Mutating an antibody against the general stress protein CsbD

A leucine on a helix of CsbD, a general stress protein from Chitinophagaceae, lies among loops from both chains of the starting antibody Fv. It offers a hydrophobic side chain to cover and a backbone for hydrogen bonding.

The target sequence is: MTNENVKPATAPTPFKVKGDWSIQSDKLKAKFPTLTDDDLKFETGKEAELLGKVGKRLNKNLLETTAILEKEIY

The starting antibody is: VH: QVQLVQSGAEVKKPGSSVKVSCKASGGTFRDFIISWVRQAPGQGLEWMGGIVRLIDLINYAQKFQGRVTITADESTSTAYMELSSLRSEDTAVYYCARADVSDHSYAMHVWGKGTTVTVSS VL: QSVLTQPPSVSAAPGQKVTISCSGSSSNIGGNSVSWYQQLPGTAPKLLIYDNNKRPSGIPDRFSGSKSGTSATLGITGLQTGDEADYYCGTDLGYNGADSVFGGGTKLTVL

Backbone model:
């Protein structure tokens, strides 16, 4: 029996932009009309900058902003 | 209350490395933003970099890019800062400081007491 | 040099008021929250003001902060000899693409 290396599957994963950002950013603008195109400007690997701009615009902390984006993207 | 306990003073030779630890007690470590700030004798505060556990982000100040490595171990609630290729001008007190991702301001609310690193021949 | 500019020193008599300025730009103070830290001799810094003008629990209201445009100001009234310290302005950790920065510090002398 050699199955000693099973790792937990429950570790949280960091926020990543997935799918077509042009579609997702349009959904976000529709739900949150105060967001501007500049707030939603995104470059691969720059999730932290995106979260910062959106959080500032919506007056939400990083925890709240991450949750909002995860819900609306998926 | 959240407390940050840092490792003890170090005396190092030029060209070596130092790794300073910062153990958090209280709070939820994953929600922490841990910054490293140093202060050379008679000088001001200098931000070195920080780690945001929630989004797995590590930022380094440009001055230290390539010499500093910031890591964290969630199982022990400990952040680490390693500075390599030490020089005499790296003699300083090294602080860790904490903000929280659930705050609306990421000011450094909690500070460790500092770790003195002396680099001498 | 420091991105944020502070006077190197200020002084005032006990009971008086002093202000300490912090000048930056649109990329730091203009777009981000400002905090102020007190460092008593031989100690770690302590947060005095966060989010431009808010005080943590335990900080008396004779400490105040404000921000206008690209500048911030720390005010201290009713000066006490125990207020002799170095004072630093800073912007919050810039996880959103901007580094955290500190001013060069201001030494307050109470004469």
């Amino acid at each position: 029996m050699t199955n000693e290396n099973v790792k937990p599957a429950t570790a949280p994963t960091p926020f990543k932009v997935k799918g077509d950002w042009s579609i997702q950013s349009d959904k976000l603008k529709a739900k949150f009309p105060t967001l501007t195109d500049d707030d939603l400007k995104f470059e691969t690997g720059k999730e932290a900058e995106l979260l910062g701009k959106v959080g500032k615009r919506l007056n939400k902390n990083l925890l709240e902003t991450t949750a909002i984006l995860e819900k609306e993207i998926y | 209350q959240v407390q940050l306990v840092q490792s003890g003073a170090e005396v190092k030779k030029p060209g070596s490395s130092v790794k300073v630890s910062c153990k958090a007690s209280g709070g939820t470590f994953r929600d922490f933003i841990i910054s490293w700030v140093r202060q050379a004798p008679g000088q001001g505060l200098e931000w070195m970099g920080g780690i945001v556990r929630l989004i797995d982000l590590i930022n380094y100040a440009q001055k230290f890019q390539g010499r500093v490595t910031i890591t964290a171990d969630e199982s022990t609630s400990t952040a680490y800062m390693e500075l390599s290729s030490l020089r005499s001008e790296d003699t300083a007190v090294y602080y860790c400081a904490r903000a929280d991702v659930s705050d609306h301001s990421y000011a450094m609310h909690v500070w460790g007491k500092g770790t003195t690193v002396t680099v001498s021949s | 040099q420091s991105v944020l500019t502070q006077p190197p020193s200020v002084s005032a008599a006990p009971g008086q008021k002093v202000t300490i300025s912090c000048s930056g730009s649109s990329s730091n103070i203009g777009g981000n929250s400002v905090s102020w830290y007190q460092q008593l001799p031989g100690t770690a810094p302590k947060l005095l003001i966060y989010d431009n003008n808010k005080r943590p629990s335990g900080i008396p209201d004779r400490f105040s902060g404000s921000k206008s445009g690209t500048s911030a100001t720390l005010g201290i009234t009713g000066l006490q000899t125990g207020d002799e310290a170095d004072y630093y302005c800073g912007t919050d950790l810039g996880y959103n693409g901007a580094d955290s920065v500190f001013g060069g510090g201001t030494k307050l002398t109470v004469l």

All structures and binding outcomes here are computed, and none is measured. Antibody residues are marked HC (heavy chain) or LC (light chain), and unmarked residues belong to CsbD. Numbering runs sequentially along each chain, without an antibody scheme.

The leucine is L62. HC L54, HC V101, HC Y106 and LC Y95 surround it, and HC V101 forms backbone-to-backbone hydrogen bonds with L62 and L63. Elsewhere, CDR-H1 reaches P12, CDR-H2 meets P14, A48 and L51, and CDR-L1 meets K56. Each mutant is built on and compared with the baseline, the best design so far.

HC S102D leaves predicted binding essentially unchanged. This CDR-H3 position hydrogen bonds to N61 through its backbone, which either residue can supply. The aspartate adds contact with L63 to no clear benefit, so the serine stays.

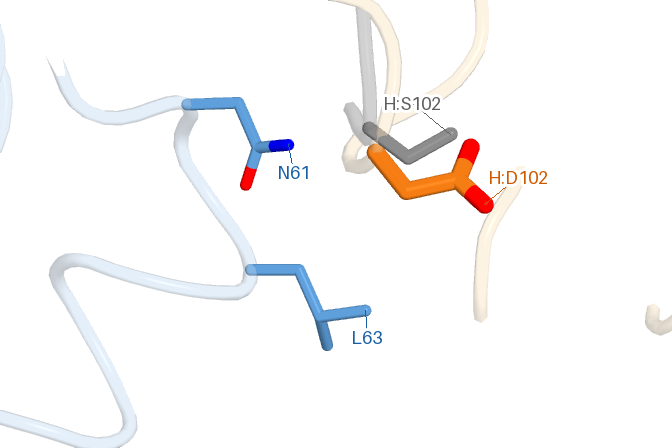
HC S102D beside N61 and L63, with the old side chain gray, the new one orange and target residues blue. In every panel, a dashed line is a polar contact in that particular model; the text counts only contacts that most of the models share.

With HC F32Y and LC Y95G, predicted binding is improved. HC position 32 has no steady target contact with either ring. In CDR-L3, a tyrosine resting on L62 gives way to a glycine that only grazes G52, K56 and L62. Meanwhile HC I55 gains contact with L62, HC H104 meets N61, and LC N32 hydrogen bonds to K56. Removing bulk may let the surrounding loops settle closer, though neither mutation is tested alone. Both enter the baseline.

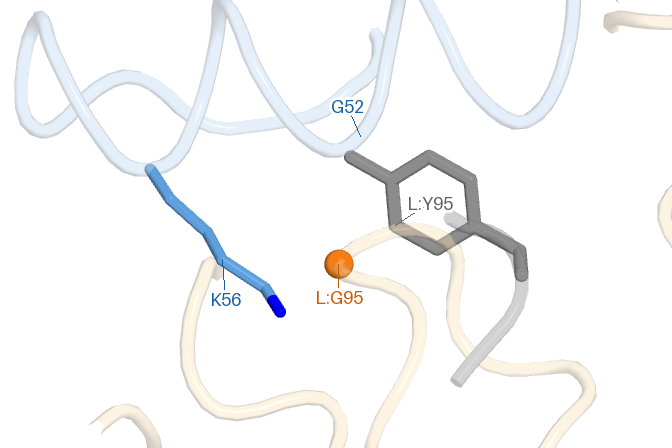
LC Y95G near G52 and K56, with the old antibody overlaid on the new pose.

HC R30N/D103H/Y106K sharply reduces predicted binding. In the baseline, HC R30 lies against P12, HC D103 brushes N61, and HC Y106 both covers L62 and hydrogen bonds to its backbone. The mutant cannot be placed reliably on the target. Losing the tyrosine's double role is a plausible cause, but its effect cannot be separated from the others.

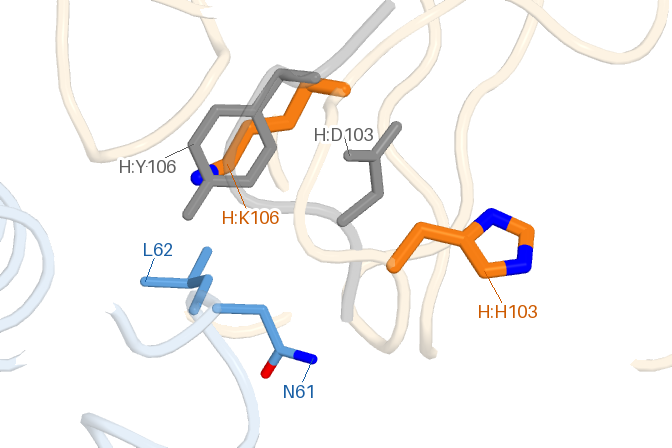
HC D103H/Y106K with N61 and L62.

Predicted binding is reduced by LC G31Q/N96L. LC position 31 skims K56 before and after, while the new leucine trades the asparagine's contact with L62 for A48, L51 and G52. Leucine looks chemically suited to that nonpolar patch, but a wider contact need not make a better interface.

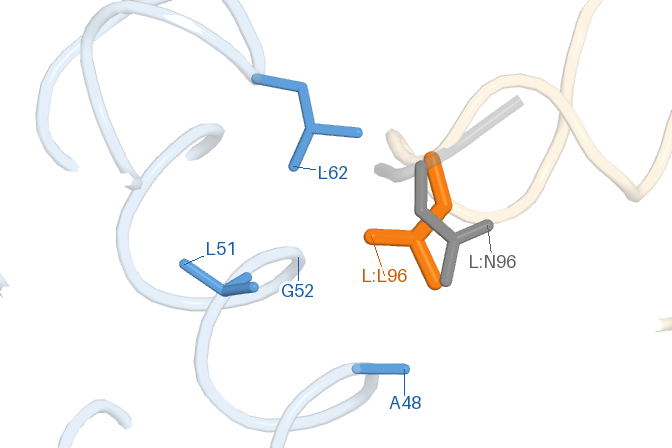
LC N96L among A48, L51, G52 and L62.

HC S30, made by the single mutation HC R30S, leaves predicted binding about the same. The arginine leans on P12, which the short serine hardly reaches, suggesting that this contact contributes little. The baseline keeps its arginine.

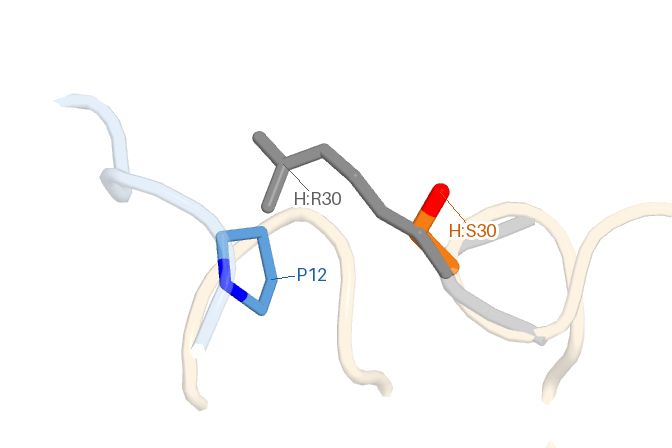
HC R30S near P12, with the old antibody superimposed on the new pose.

For HC V101I/H104N, predicted binding is greatly reduced. The valine touches L62 and pairs with the backbone of L62 and L63, while the histidine rests against N61. No trustworthy pose emerges for the mutant. A larger side chain might crowd the backbone pairing, or the loss of the histidine might matter.

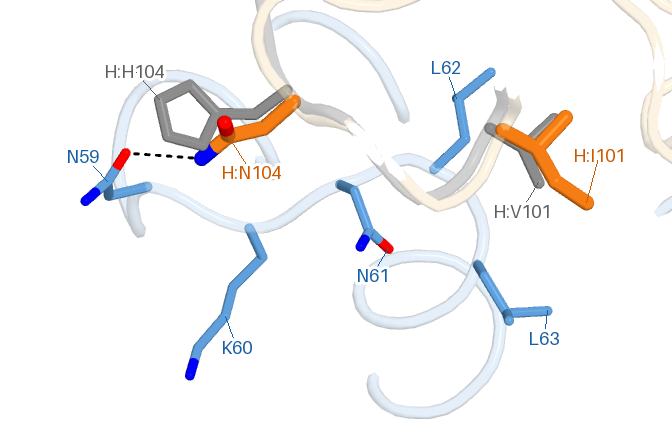
HC V101I/H104N with N59, K60, N61, L62 and L63.

HC R30F/L57M reduces predicted binding. The phenylalanine extends the P12 contact to T13, and the methionine meets A48 as the leucine does. HC L54 also gains contact with T66 and a backbone-to-backbone hydrogen bond with F15. These added contacts do not explain the decline.

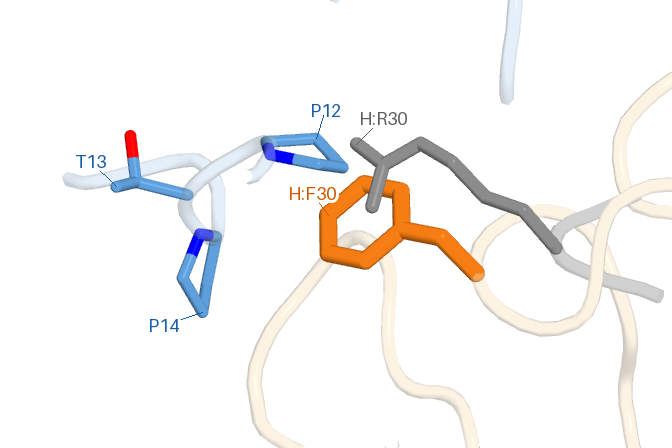
HC R30F beside P12, T13 and P14.

HC V52F/D56R/Y106W brings a large reduction in predicted binding. In the baseline, HC V52 is just within reach of L62, HC D56 sits against P14, and HC Y106 holds L62 by contact and a hydrogen bond. The mutant's placement is uncertain. All the replacements are larger, and tryptophan lacks the tyrosine hydroxyl, so crowding or a lost hydrogen bond could be responsible.

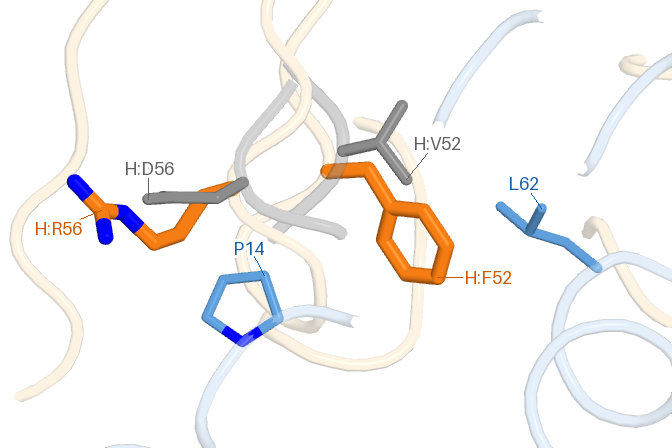
HC V52F/D56R near P14 and L62, with the mutant overlaid on the earlier design's pose.

Combining HC S102K/H104K with LC D99Y improves predicted binding. HC K102 keeps the backbone hydrogen bond to N61 and adds contact with L63. HC K104 touches N61, as the histidine does, and also reaches N59 and hydrogen bonds to it. Lysine's long, flexible chain and polar tip seem to suit this target loop. LC position 99 has no steady target contact in either form, but LC N96 gains a hydrogen bond to the A48 backbone. Since HC S102D also reaches L63 without benefit, that contact alone is an unlikely explanation. All three mutations are carried forward.

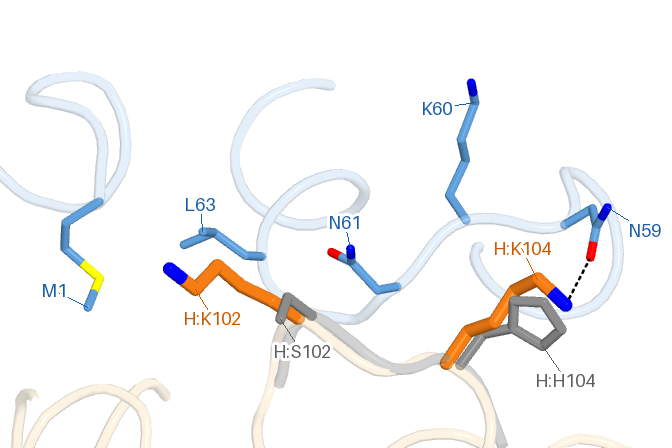
HC S102K/H104K with M1, N59, K60, N61 and L63.

With HC L57N alone, predicted binding is improved. Both side chains contact A48. Elsewhere, HC K104 gains contact with K60, and LC L93 loses a backbone hydrogen bond to K56. The contacts give no clear reason for the gain, although a polar amide may be more comfortable than leucine if the position is partly exposed. The asparagine joins the baseline.

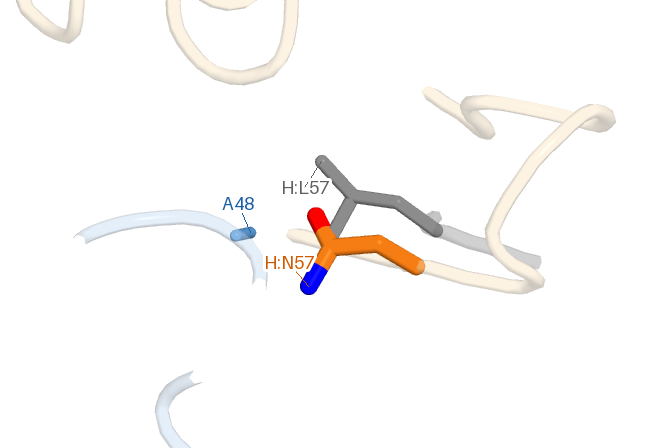
HC L57N next to A48.

LC N32D/N96A reduces predicted binding. The aspartate only brushes K56, where the asparagine forms a hydrogen bond. The alanine meets L62, giving up the contact with G52 and the hydrogen bond to the A48 backbone. The pose shifts, bringing HC I55 against F15 and E47 and letting HC N57 bond to the G45 backbone. These gains apparently fail to replace the light chain's polar contacts.

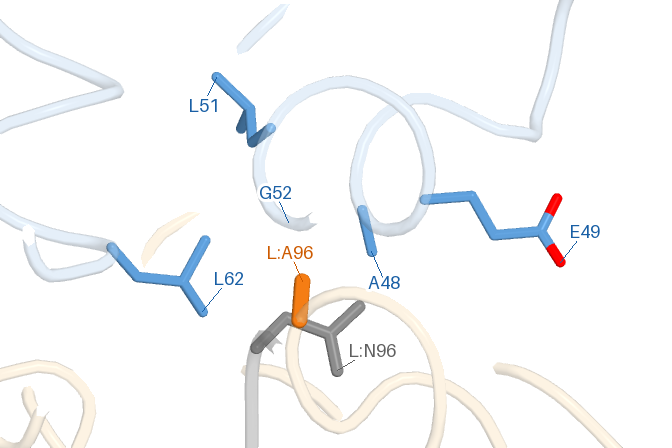
LC N96A with A48, E49, L51, G52 and L62.

When HC D31N accompanies LC N32D/A98L, predicted binding is reduced. HC N31 grazes L63 and LC L98 reaches A48, both from positions with no steady contact before. However, LC D32 disengages from K56, LC N96 loses its bond to A48, HC K104 leaves N61, and HC Y106 no longer lies against L62.

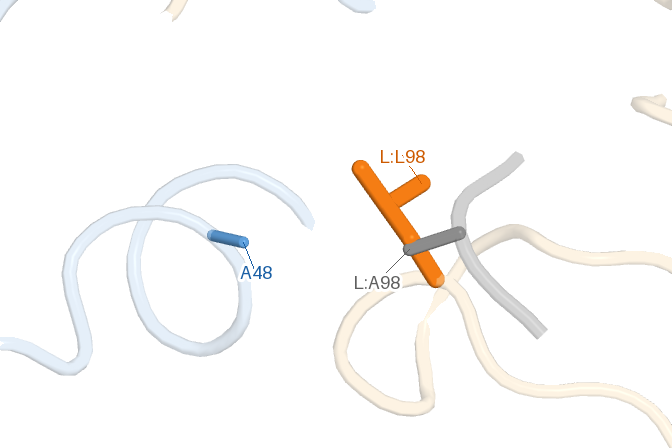
LC A98L next to A48.

On its own, LC N32D/A98L reduces predicted binding, so the preceding decline does not require HC D31N. The leucine again meets A48, and the hydrogen bonds to K56 and the A48 backbone again disappear. A small hydrophobic contact seems a poor exchange for them.

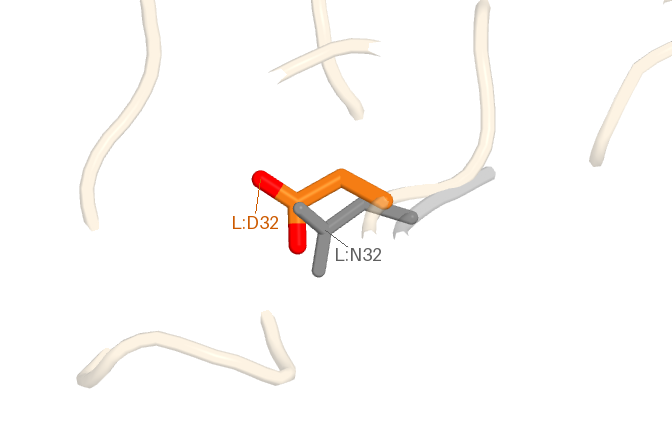
LC N32D with the old antibody overlaid on the new pose and no target residue close enough to draw.

HC R30S with LC N96A/A98L leaves predicted binding roughly unchanged. The serine keeps only a faint touch on P12, where the arginine meets A11 and P12. In a shifted pose, LC A96 exchanges A48 and G52 for L62, LC L98 meets A48, and HC K104 loses K60. The hydrogen bond to A48 thus appears dispensable in this combination, which retains LC N32. The baseline stands.

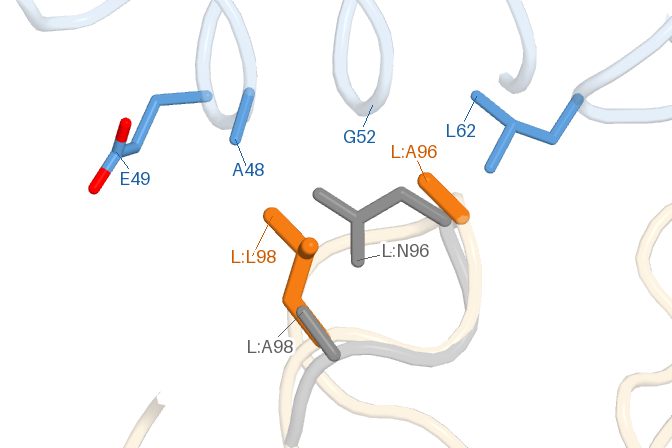
LC N96A/A98L near A48, E49, G52 and L62, with the old antibody superimposed on the new pose.

Predicted binding is strongly reduced by LC N32D/N96A/A98L. Here the aspartate forms a salt bridge with K56, and the LC G31 backbone bonds to the same lysine. LC L98 meets A48, but LC A96 merely skims E49, HC K104 loses N61, and HC Y106 no longer rests on L62. Comparison with the previous mutant points to LC N32D, since the other difference, HC R30S, is neutral on an earlier baseline. Pairing opposite charges apparently cannot make up for a loosened interface.

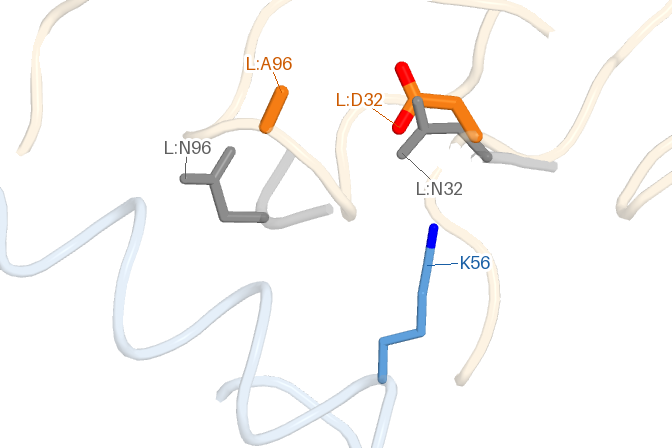
LC N32D/N96A with K56, showing the old antibody overlaid on the new pose.

HC I55L/V101S improves predicted binding. The leucine keeps the isoleucine's contacts with A48 and L51 and adds L62. The serine still touches L62 and extends the backbone pairing to L63, a bond present at the start but absent from the baseline. HC R30 also gains a hydrogen bond to the P12 backbone. Both mutations remove a branch close to the main chain, which may allow a closer fit, and they enter the baseline together.

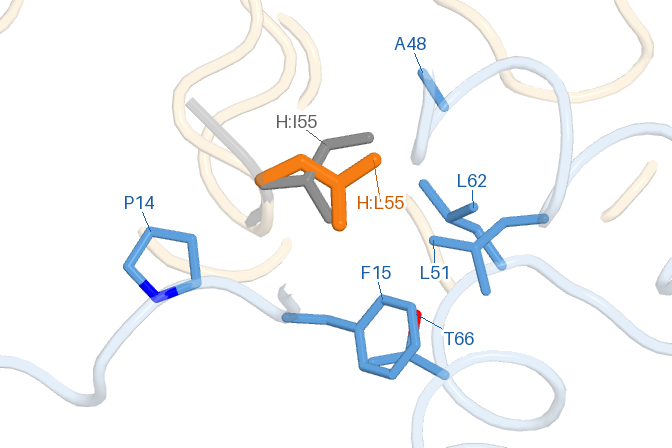
HC I55L among P14, F15, A48, L51, L62 and T66.

With HC L55H/S101N, predicted binding is greatly reduced, and no dependable pose is found. Histidine brings a polar ring to the position facing A48, L51 and L62, and asparagine adds bulk where the backbone pairs with L62 and L63. Either could disrupt the core of the interface.

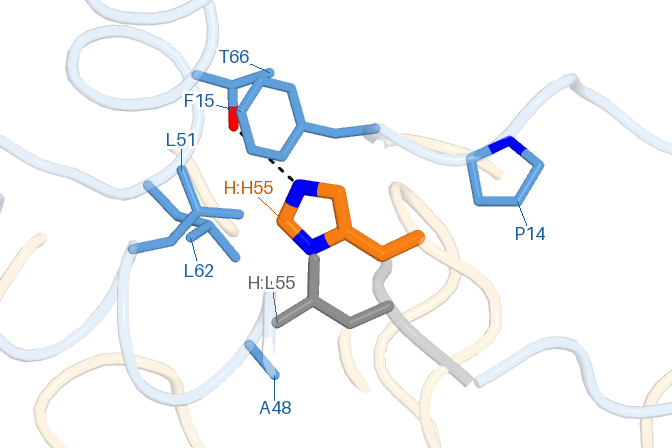
HC L55H among P14, F15, A48, L51, L62 and T66.

The best design carries HC F32Y/I55L/L57N/V101S/S102K/H104K and LC Y95G/D99Y. Its predicted binding is greatly improved over the start, and its interface is modelled with confidence.

Its sequence is: VH: QVQLVQSGAEVKKPGSSVKVSCKASGGTFRDYIISWVRQAPGQGLEWMGGIVRLLDNINYAQKFQGRVTITADESTSTAYMELSSLRSEDTAVYYCARADSKDKSYAMHVWGKGTTVTVSS VL: QSVLTQPPSVSAAPGQKVTISCSGSSSNIGGNSVSWYQQLPGTAPKLLIYDNNKRPSGIPDRFSGSKSGTSATLGITGLQTGDEADYYCGTDLGGNGAYSVFGGGTKLTVL

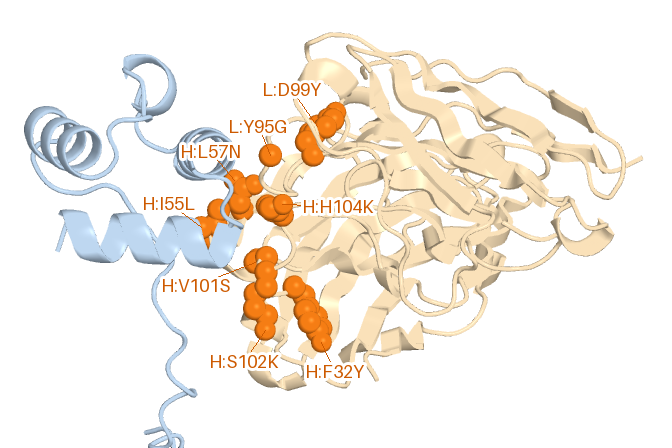
The whole final complex, with CsbD pale blue, the antibody pale orange and side chains that differ from the start as orange spheres.

The predictions favor a binder that covers the L62 side chain while hydrogen bonding to the backbone of L62 and L63. That means aliphatic residues at HC positions 54 and 55, a small residue such as serine at HC 101, and tyrosine at HC 106. Around this core, they favor lysines at HC 102 and 104 along the stretch from N59 to L63, glycine at LC 95, and neutral amides at LC 32, facing K56, and HC 57, facing A48. Asparagine at LC 96 also suits A48 but can be replaced in some company, and HC 30 tolerates serine.

The predictions disfavor larger side chains at HC 101, a polar ring at HC 55, replacement of HC Y106, and aspartate at LC 32 despite the nearby target lysine. Most of these preferences are inferred from mutations made together. Extra hydrophobic contacts at the edges bring no predicted gain here, and the favored designs keep the hold on L62 and its backbone intact.